# Designing a minibinder for corrinoid adenosyltransferase

The target is corrinoid adenosyltransferase from the Microgenomates group.

Target sequence: MSITTKTGDKGYTSVAGRRVKKDSKIIEAIGTIDELQAIIEEVEIQKDLYEIMGAIACGNKITNYELRITNLENEIEKLEKKLKPVTKFLIFKKEKARKLNWVRTVVRRAERKVVALRNYKLRITNYELIVIYLNRLSDYFYLLARLREDASSR

Starting binder: MRPPRSRAERRQFRRDMAIVFAVRAGEREPTRADLRAARRLKRTLERYTGEPASEEYVEFMRRAFRRLRS

Backbone model:
Amino acid sequence: MSITTKTGDKGYTSVAGRRVKKDSKIIEAIGTIDELQAIIEEVEIQKDLYEIMGAIACGNKITNYELRITNLENEIEKLEKKLKPVTKFLIFKKEKARKLNWVRTVVRRAERKVVALRNYKLRITNYELIVIYLNRLSDYFYLLARLREDASSR
Amino acid sequence: MRPPRSRAERRQFRRDMAIVFAVRAGEREPTRADLRAARRLKRTLERYTGEPASEEYVEFMRRAFRRLRS
Repeated sequence: MSITTKTGDKGYTSVAGRRVKKDSKIIEAIGTIDELQAIIEEVEIQKDLYEIMGAIACGNKITNYELRITNLENEIEKLEKKLKPVTKFLIFKKEKARKLNWVRTVVRRAERKVVALRNYKLRITNYELIVIYLNRLSDYFYLLARLREDASSR
Repeated sequence: MRPPRSRAERRQFRRDMAIVFAVRAGEREPTRADLRAARRLKRTLERYTGEPASEEYVEFMRRAFRRLRS
């Protein structure tokens, strides 16, 4: 089998250059989290996502991460108190609600990609907490989408 | 408030992360290009987190690239 240059875009990976051996799971997880960072407006969450990427790629420690998860859970609880239990409607019609639900779906994809990294978890600082954070983050955006759908205007 | 990263900057960020992951894995000898990627990644993470690079990252850079500095 030929392993020589056949990449679609820029040709062959240099032996001495910045090319690394492809691990599509790592690249996909980092790419999805980077996408999330670009579409999420909350600055604190953007910082969390950069720290998650640093933990995955670099082994960086994430300080106070249990507190960050607790803070996110507190926000979820506040939103749940404002909303009635869901019994039937999962379709978002208002533009802002649909956008927030789209963010939620990207968060769910990021969670799946990080779960797929479980064979690397010894190299990923706070791996289990990262998975928990992303799980909670998808719940957070779901509830935000519901709040915006229930808003009297727009 | 920082401006959003361009497509090129985002691609470079992802490449730098993949490079650093591979160097940490010990899959090949690190190069000076790898060191430049690790330094660039450090700057990007510091800019967007507002935090200094972790002690673990600084120690990784010192160990992994030791032979390129001496």

None of these binders has been made or tested, so every structure and binding effect is a prediction.

## Candidate 1

Do the binder changes Phe21Gln and Glu51Ile damage binding?

Prediction: They do, severely, and the starting binder remains the working design. Phe21, in the first helix, rests against target Ile26, Ala57, Tyr120 and Arg123, while the binder's loop residue Glu51 only grazes the target. The variant cannot be placed reliably. Losing the aromatic ring is a plausible cause, though the changes are not separated.

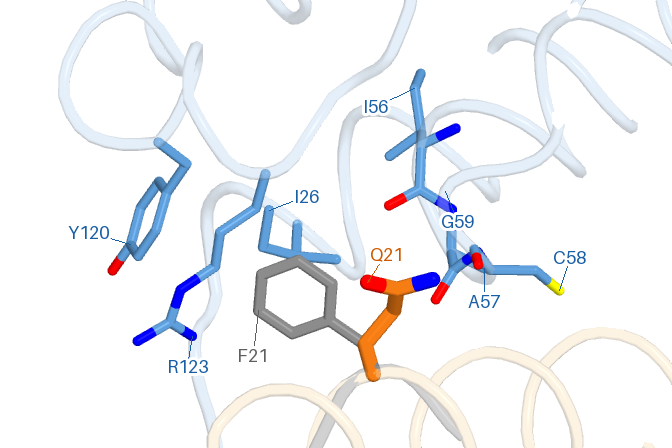
Phe21Gln overlaid on the earlier pose, with the old side chain gray, the new one orange and target residues, including Ile26, Ala57 and Tyr120, blue. Here and below, any dashes link polar atoms that lie close in one sampled model; the text follows the consensus of the predictions, so the two can differ.

## Candidate 2

True or false: the Ser54Pro variant and the working design bind about equally?

Prediction: False; the variant binds worse and is dropped. The binder's loop residue Ser54 hydrogen-bonds to target Asn60. Proline lacks the hydroxyl and constrains the backbone, either of which might explain why no dependable pose emerges here.

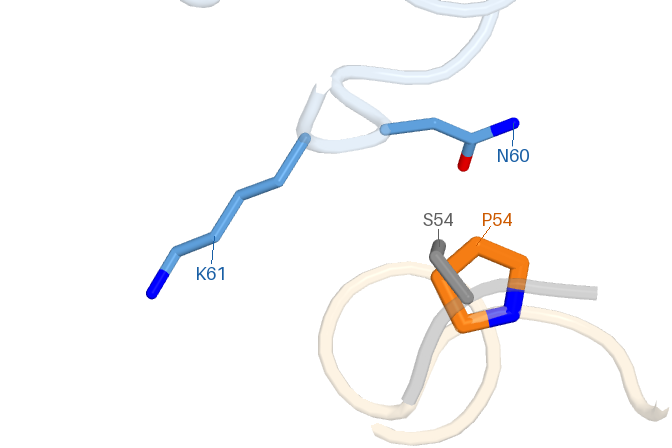
Ser54Pro with target Asn60 and Lys61.

## Candidate 3

Do Arg5Gln and Ile19Tyr strengthen or weaken binding?

Prediction: They weaken it and are discarded. Binder Arg5, in the opening loop, forms a salt bridge with target Asp34 and hydrogen bonds with Gln37 and Tyr50. Binder Ile19, in the first helix, has no lasting contact. The new pose is uncertain, but neutral glutamine cannot form that salt bridge, which may contribute.

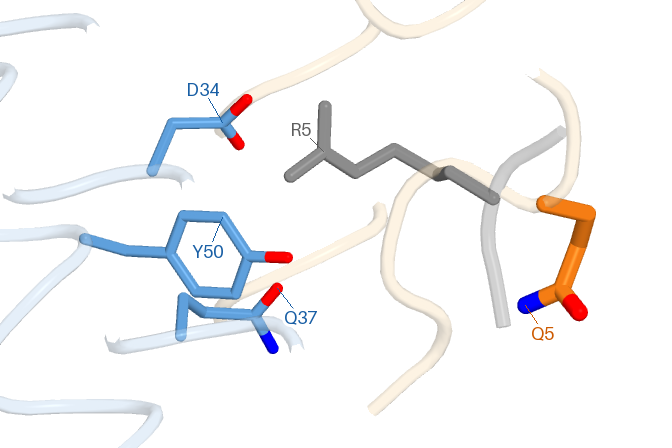
Arg5Gln with target Asp34, Gln37 and Tyr50.

## Candidate 4

Are the binder changes Arg24Ile and Asp34Gln favourable or unfavourable?

Prediction: Strongly unfavourable, so neither is kept. Arg24, in the first helix, hydrogen-bonds to the backbone of target Ala57, Cys58 and Arg123; the binder's own Asp34, in the second helix, has no stable contact. No trustworthy pose results. Isoleucine's side chain cannot donate hydrogen bonds, making it the likelier cause.

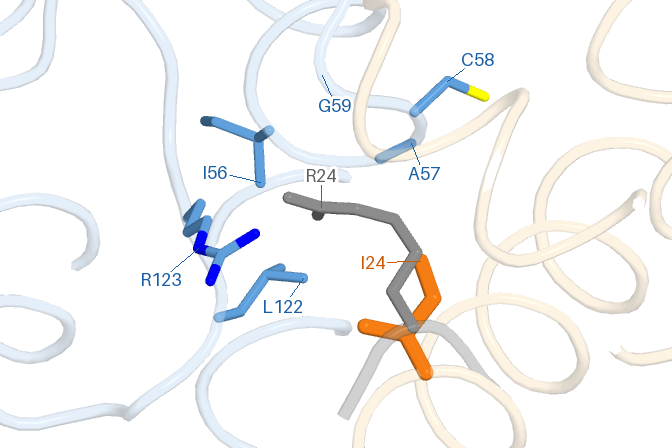
Arg24Ile with target Ala57, Cys58 and Arg123.

## Candidate 5

In which direction, if any, does Arg28Glu move binding?

Prediction: Upward, and this becomes the working design. Binder loop residue 28 goes from no persistent contact to brushing target Arg18. A negative charge probably suits the neighbourhood of target Arg18 and Arg19 better than a positive one. Elsewhere, binder Arg14 gains contact with target Gly31, while binder Arg24 stops leaning on target Ala57.

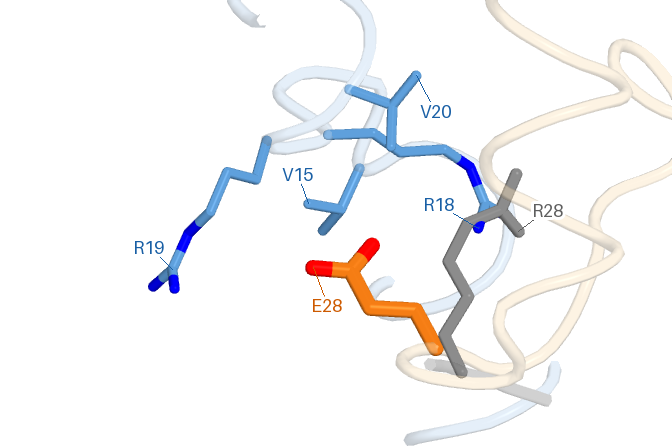
Arg28Glu with target Arg18 and Arg19.

## Candidate 6

After Ala25Leu and Lys42Gly, does the binder hold the target more or less avidly?

Prediction: More avidly, it seems, and both carry forward. In the first helix, Ala25 only skims target Arg123, whereas the longer leucine also reaches lightly to Asp23 and Tyr120. Binder position 42, in the second helix, makes no regular contact either way. Binder Arg24 adds a hydrogen bond to the target's Ile56 backbone, and Glu28 settles against target Arg19. Neither change can be credited alone.

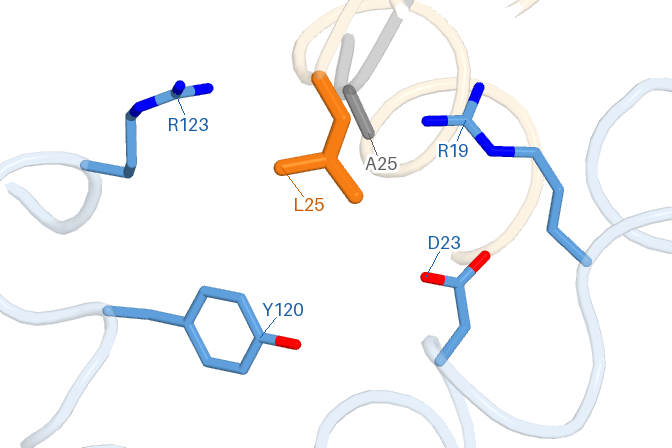
Ala25Leu with target Asp23, Tyr120 and Arg123.

## Candidate 7

Do Leu45Met and Ser54Pro harm binding?

Prediction: They don't; binding improves, giving a new working design. In the second helix, Met45 keeps leucine's contact with target Tyr50 but not Gly54. Pro54 gives up the hydrogen bond to target Asn60. As the binder shifts, its Asp34 forms a salt bridge with target Arg19, and its Glu56 meets target Asn60 and hydrogen-bonds to the Lys61 backbone. Ser54Pro alone hurt the starting binder, so its effect appears to depend on context.

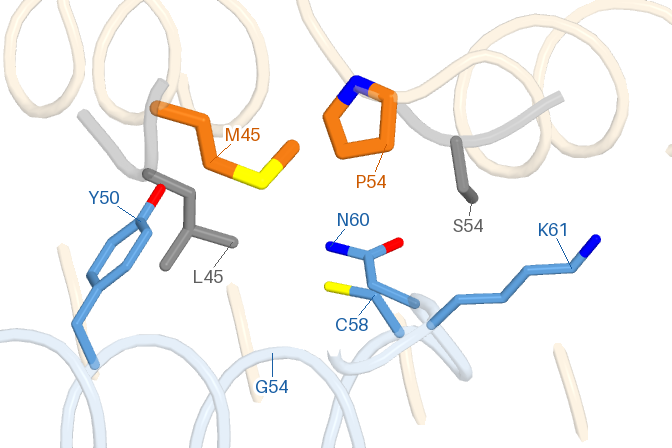
Leu45Met and Ser54Pro with target Tyr50, Gly54, Asn60 and Lys61.

## Candidate 8

True or false: Val23Ile with Leu25Phe leaves binding about the same?

Prediction: False; binding is much worse, and the pair is dropped. Both sit in the binder's first helix, where position 23 has no consistent contact before or after. Leu25 now lies against target Tyr120, and phenylalanine adds Arg123 as the pose moves. The contacts do not explain the loss.

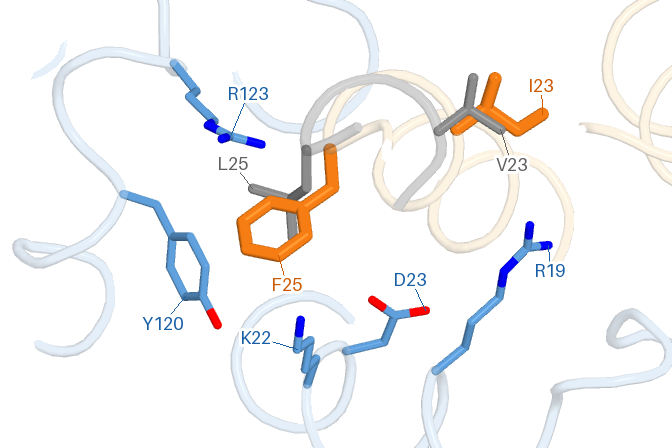
Leu25Phe and Val23Ile with target Asp23, Tyr120 and Arg123.

## Candidate 9

Is binding strengthened or weakened by Arg10Asn and Thr49Val?

Prediction: Greatly weakened, so the working design stands. Binder Arg10, in the first helix, forms a salt bridge with target Asp34, which short, neutral asparagine hardly reaches in the shifted pose. In the second helix, Val49 contacts target Tyr50 as threonine does. The missing charge pair is the likelier explanation.

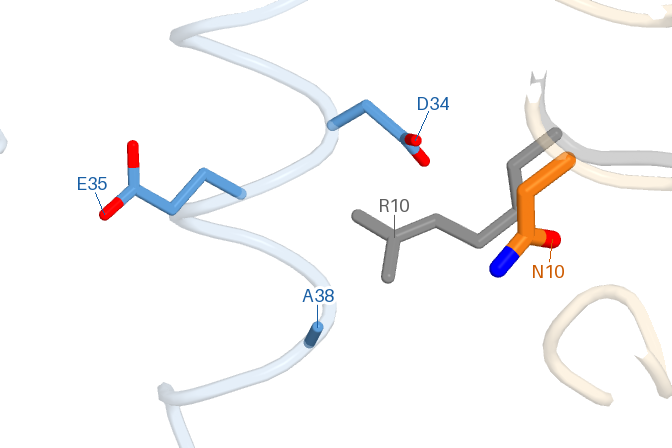
Arg10Asn with target Asp34, Glu35 and Ala38.

## Candidate 10

Are the reversions Leu25Ala and Pro54Ser favourable or unfavourable?

Prediction: Very unfavourable; leucine and proline stay. Binder Ala25 touches target Arg123 instead of Tyr120, and Ser54 regains its hydrogen bond to target Asn60. The binder shifts, and its Glu56 trades the target Asn60 contact and Lys61 backbone bond for a salt bridge with Lys61. Leu25, Pro54 or both appear to matter.

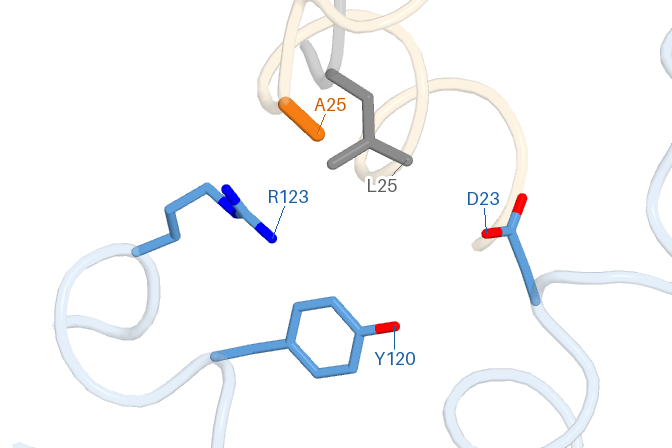
Leu25Ala with target Asp23, Tyr120 and Arg123.

## Candidate 11

Which way, if any, does binding go with Arg24Tyr and Tyr57Met?

Prediction: Sharply downward, and both are discarded. Binder Arg24 bonds to three target backbone positions, and Tyr57, in the third helix, covers target Cys58. No convincing pose is found. Both changes disturb the binder's hold around Cys58, so either could be responsible.

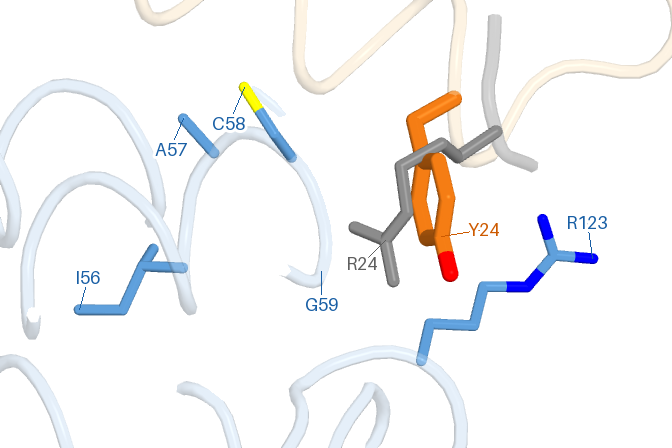
Arg24Tyr with target Ala57, Cys58 and Arg123.

## Candidate 12

After Arg10Tyr and Tyr48Met, is the target bound more or less avidly?

Prediction: Far less avidly, so neither carries forward. The pose moves, and binder Tyr10 only brushes target Asp34, with no salt bridge. In the second helix, Met48 still touches target Tyr50 but lacks the hydroxyl that lets Tyr48 hydrogen-bond to target Gln37. Both lost polar links may count.

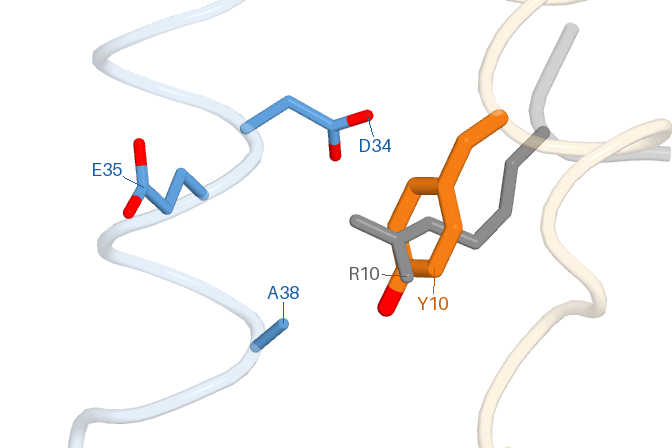
Arg10Tyr with target Asp34, Glu35 and Ala38.

## Candidate 13

Do Arg24Lys and Glu56Lys damage binding?

Prediction: They do, badly, and the working design is unchanged. Lysine keeps the charge at binder position 24 but lacks arginine's branched set of hydrogen-bond donors. In the third helix, Glu56 lies against target Asn60 and Lys61, where a positive charge might be repelled. Without a reliable pose, both explanations are tentative.

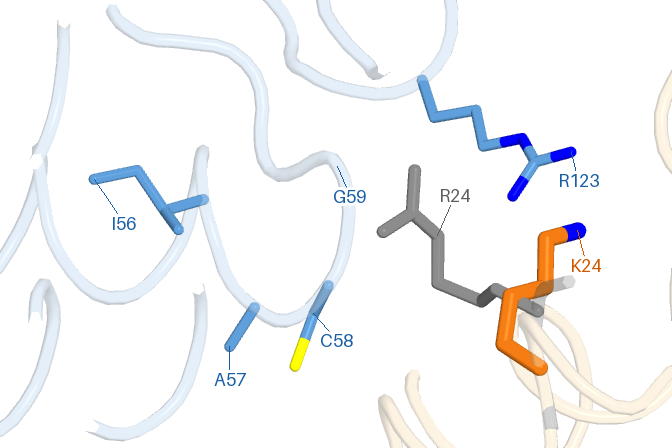
Arg24Lys with target Ala57, Cys58 and Arg123.

## Candidate 14

True or false: the variant with Arg10Lys and Pro54Arg binds about as well as the working design?

Prediction: False; it binds worse and is set aside. Binder Lys10, although positive, loses the salt bridge to target Asp34 in the altered pose. Arg54 gains contact with target Asn60 and a hydrogen bond to the Lys61 backbone. Arginine's reach at position 10 may matter as well as its charge.

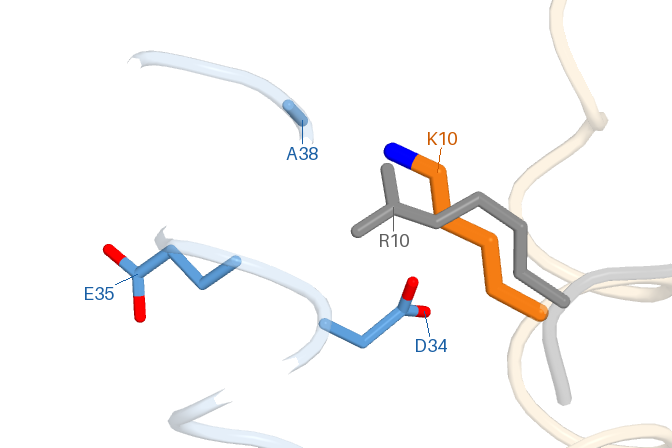
Arg10Lys with target Asp34, Glu35 and Ala38.

## Candidate 15

Does Phe21His strengthen or weaken binding?

Prediction: It weakens it greatly, so phenylalanine stays. Histidine still meets target Ile26 and Ala57 but loses Tyr120. This lone change suggests that the patch prefers a large nonpolar ring to a smaller polar one, consistent with the earlier glutamine result.

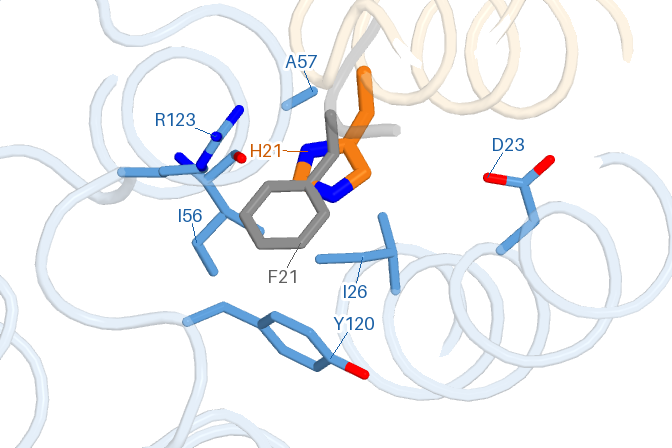
Phe21His with target Ile26, Ala57 and Tyr120.

## Candidate 16

Is Ile19Thr favourable or unfavourable?

Prediction: Neither; it looks neutral and is not adopted here. Neither side chain holds a contact with the target, which probably explains the tolerance. The pose shifts and binder Met45 leaves target Tyr50, at no evident cost.

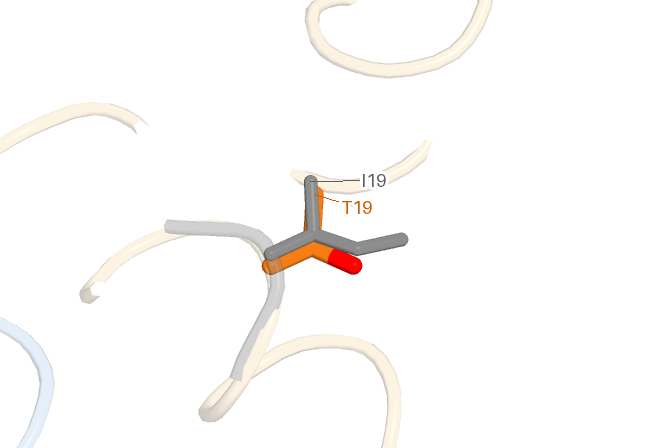
Ile19Thr, with no target residue close enough to draw.

## Candidate 17

In which direction, if any, does Glu27Gln move binding?

Prediction: There is no clear movement, and glutamate stays. This binder loop position has no lasting target contact with either side chain, although the pose shifts. Its charge seems dispensable in this design.

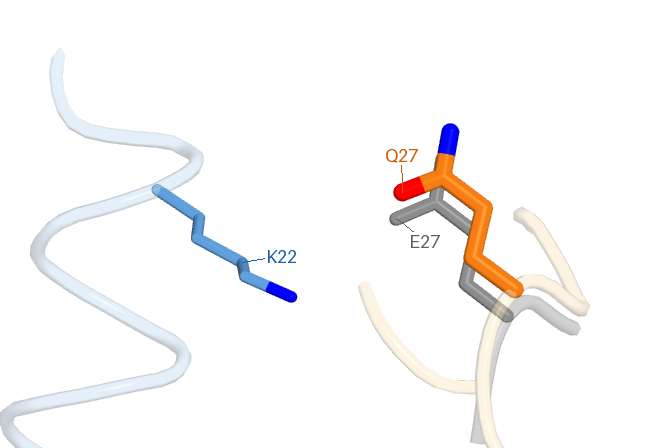
Glu27Gln with target Lys22.

## Candidate 18

After Arg24Lys and Glu29Leu, does the binder attach more or less avidly?

Prediction: Much less avidly, and both are dropped. Binder Lys24 bonds to the backbone of target Ile56, Ala57 and Arg123, but loses the Cys58 hydrogen bond and the snug fit against Ala57. Binder loop residue 29 grazes target Arg19 either way. Lysine may be an imperfect substitute, though losing glutamate near an arginine could also hurt.

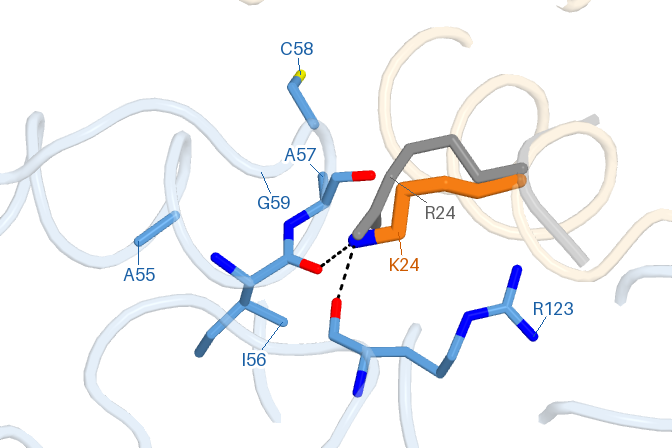
Arg24Lys with target Ile56, Ala57, Cys58 and Arg123.

## Candidate 19

Do Ile19Thr and Thr44Gln impair binding?

Prediction: They don't; binding improves, and both are kept. In the second helix, Thr44 has no stable contact, whereas the longer glutamine lies against target Tyr50 and hydrogen-bonds to it. Binder Met45 and Thr49 leave that tyrosine as the pose shifts. Thr19 remains out of contact and was neutral alone, so Thr44Gln probably supplies the gain.

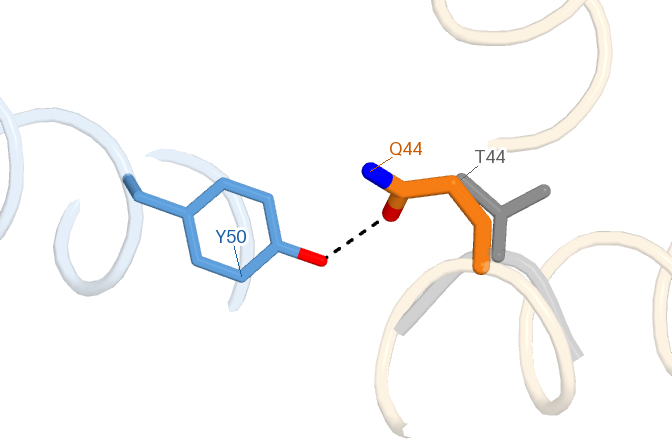
Thr44Gln with target Tyr50.

## The final design

Candidate 19 is the best overall, predicted to bind far better than the starting binder, with a confidently modelled interface. It carries Ile19Thr, Ala25Leu, Arg28Glu, Lys42Gly, Thr44Gln, Leu45Met and Ser54Pro.

Final binder: MRPPRSRAERRQFRRDMATVFAVRLGEEEPTRADLRAARRLGRQMERYTGEPAPEEYVEFMRRAFRRLRS

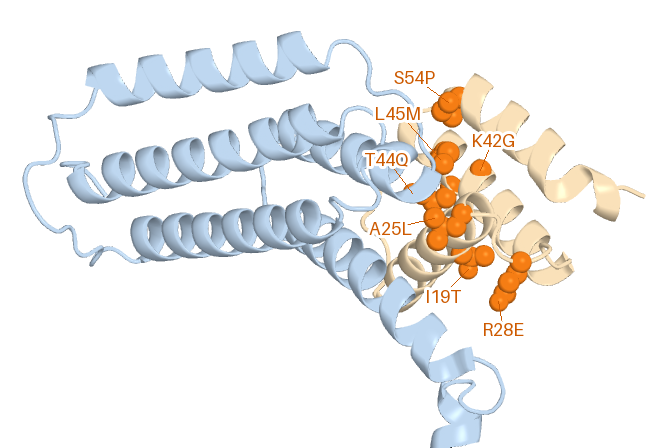
The final complex, with the target pale blue, the binder pale orange and side chains that differ from the start as orange spheres.

## What this target wants from a binder

The predictions favour a nonpolar face on the binder's first helix. Phe21 has the clearest support, covering target Ile26, Ala57 and Tyr120, with Leu25 alongside. Binder Phe13, Met17 and Val20, never varied, extend that face over target Ile30, Tyr50, Met53 and Cys58.

They also favour arginines at binder positions 5, 10 and 14 around target Asp34, and at 24 against the backbone of target Ala57, Cys58 and Arg123. Every candidate replacing Arg5, Arg10 or Arg24 is predicted to bind worse, though each carries a second change.

Around target Tyr50 and Gln37, the models prefer side chains that both pack and hydrogen-bond, as binder Gln44 and Tyr48 do. Binder Met45 and Tyr57 cover target Cys58, while Pro54 and Glu56 meet the target's Asn60–Lys61 loop, with proline's value depending on context. Near target Arg18 and Arg19, glutamate is favoured over arginine at binder position 28.

The predictions argue against a polar residue at binder position 21, against replacing the anchoring arginines even with lysine, and against assuming that an added contact means tighter binding.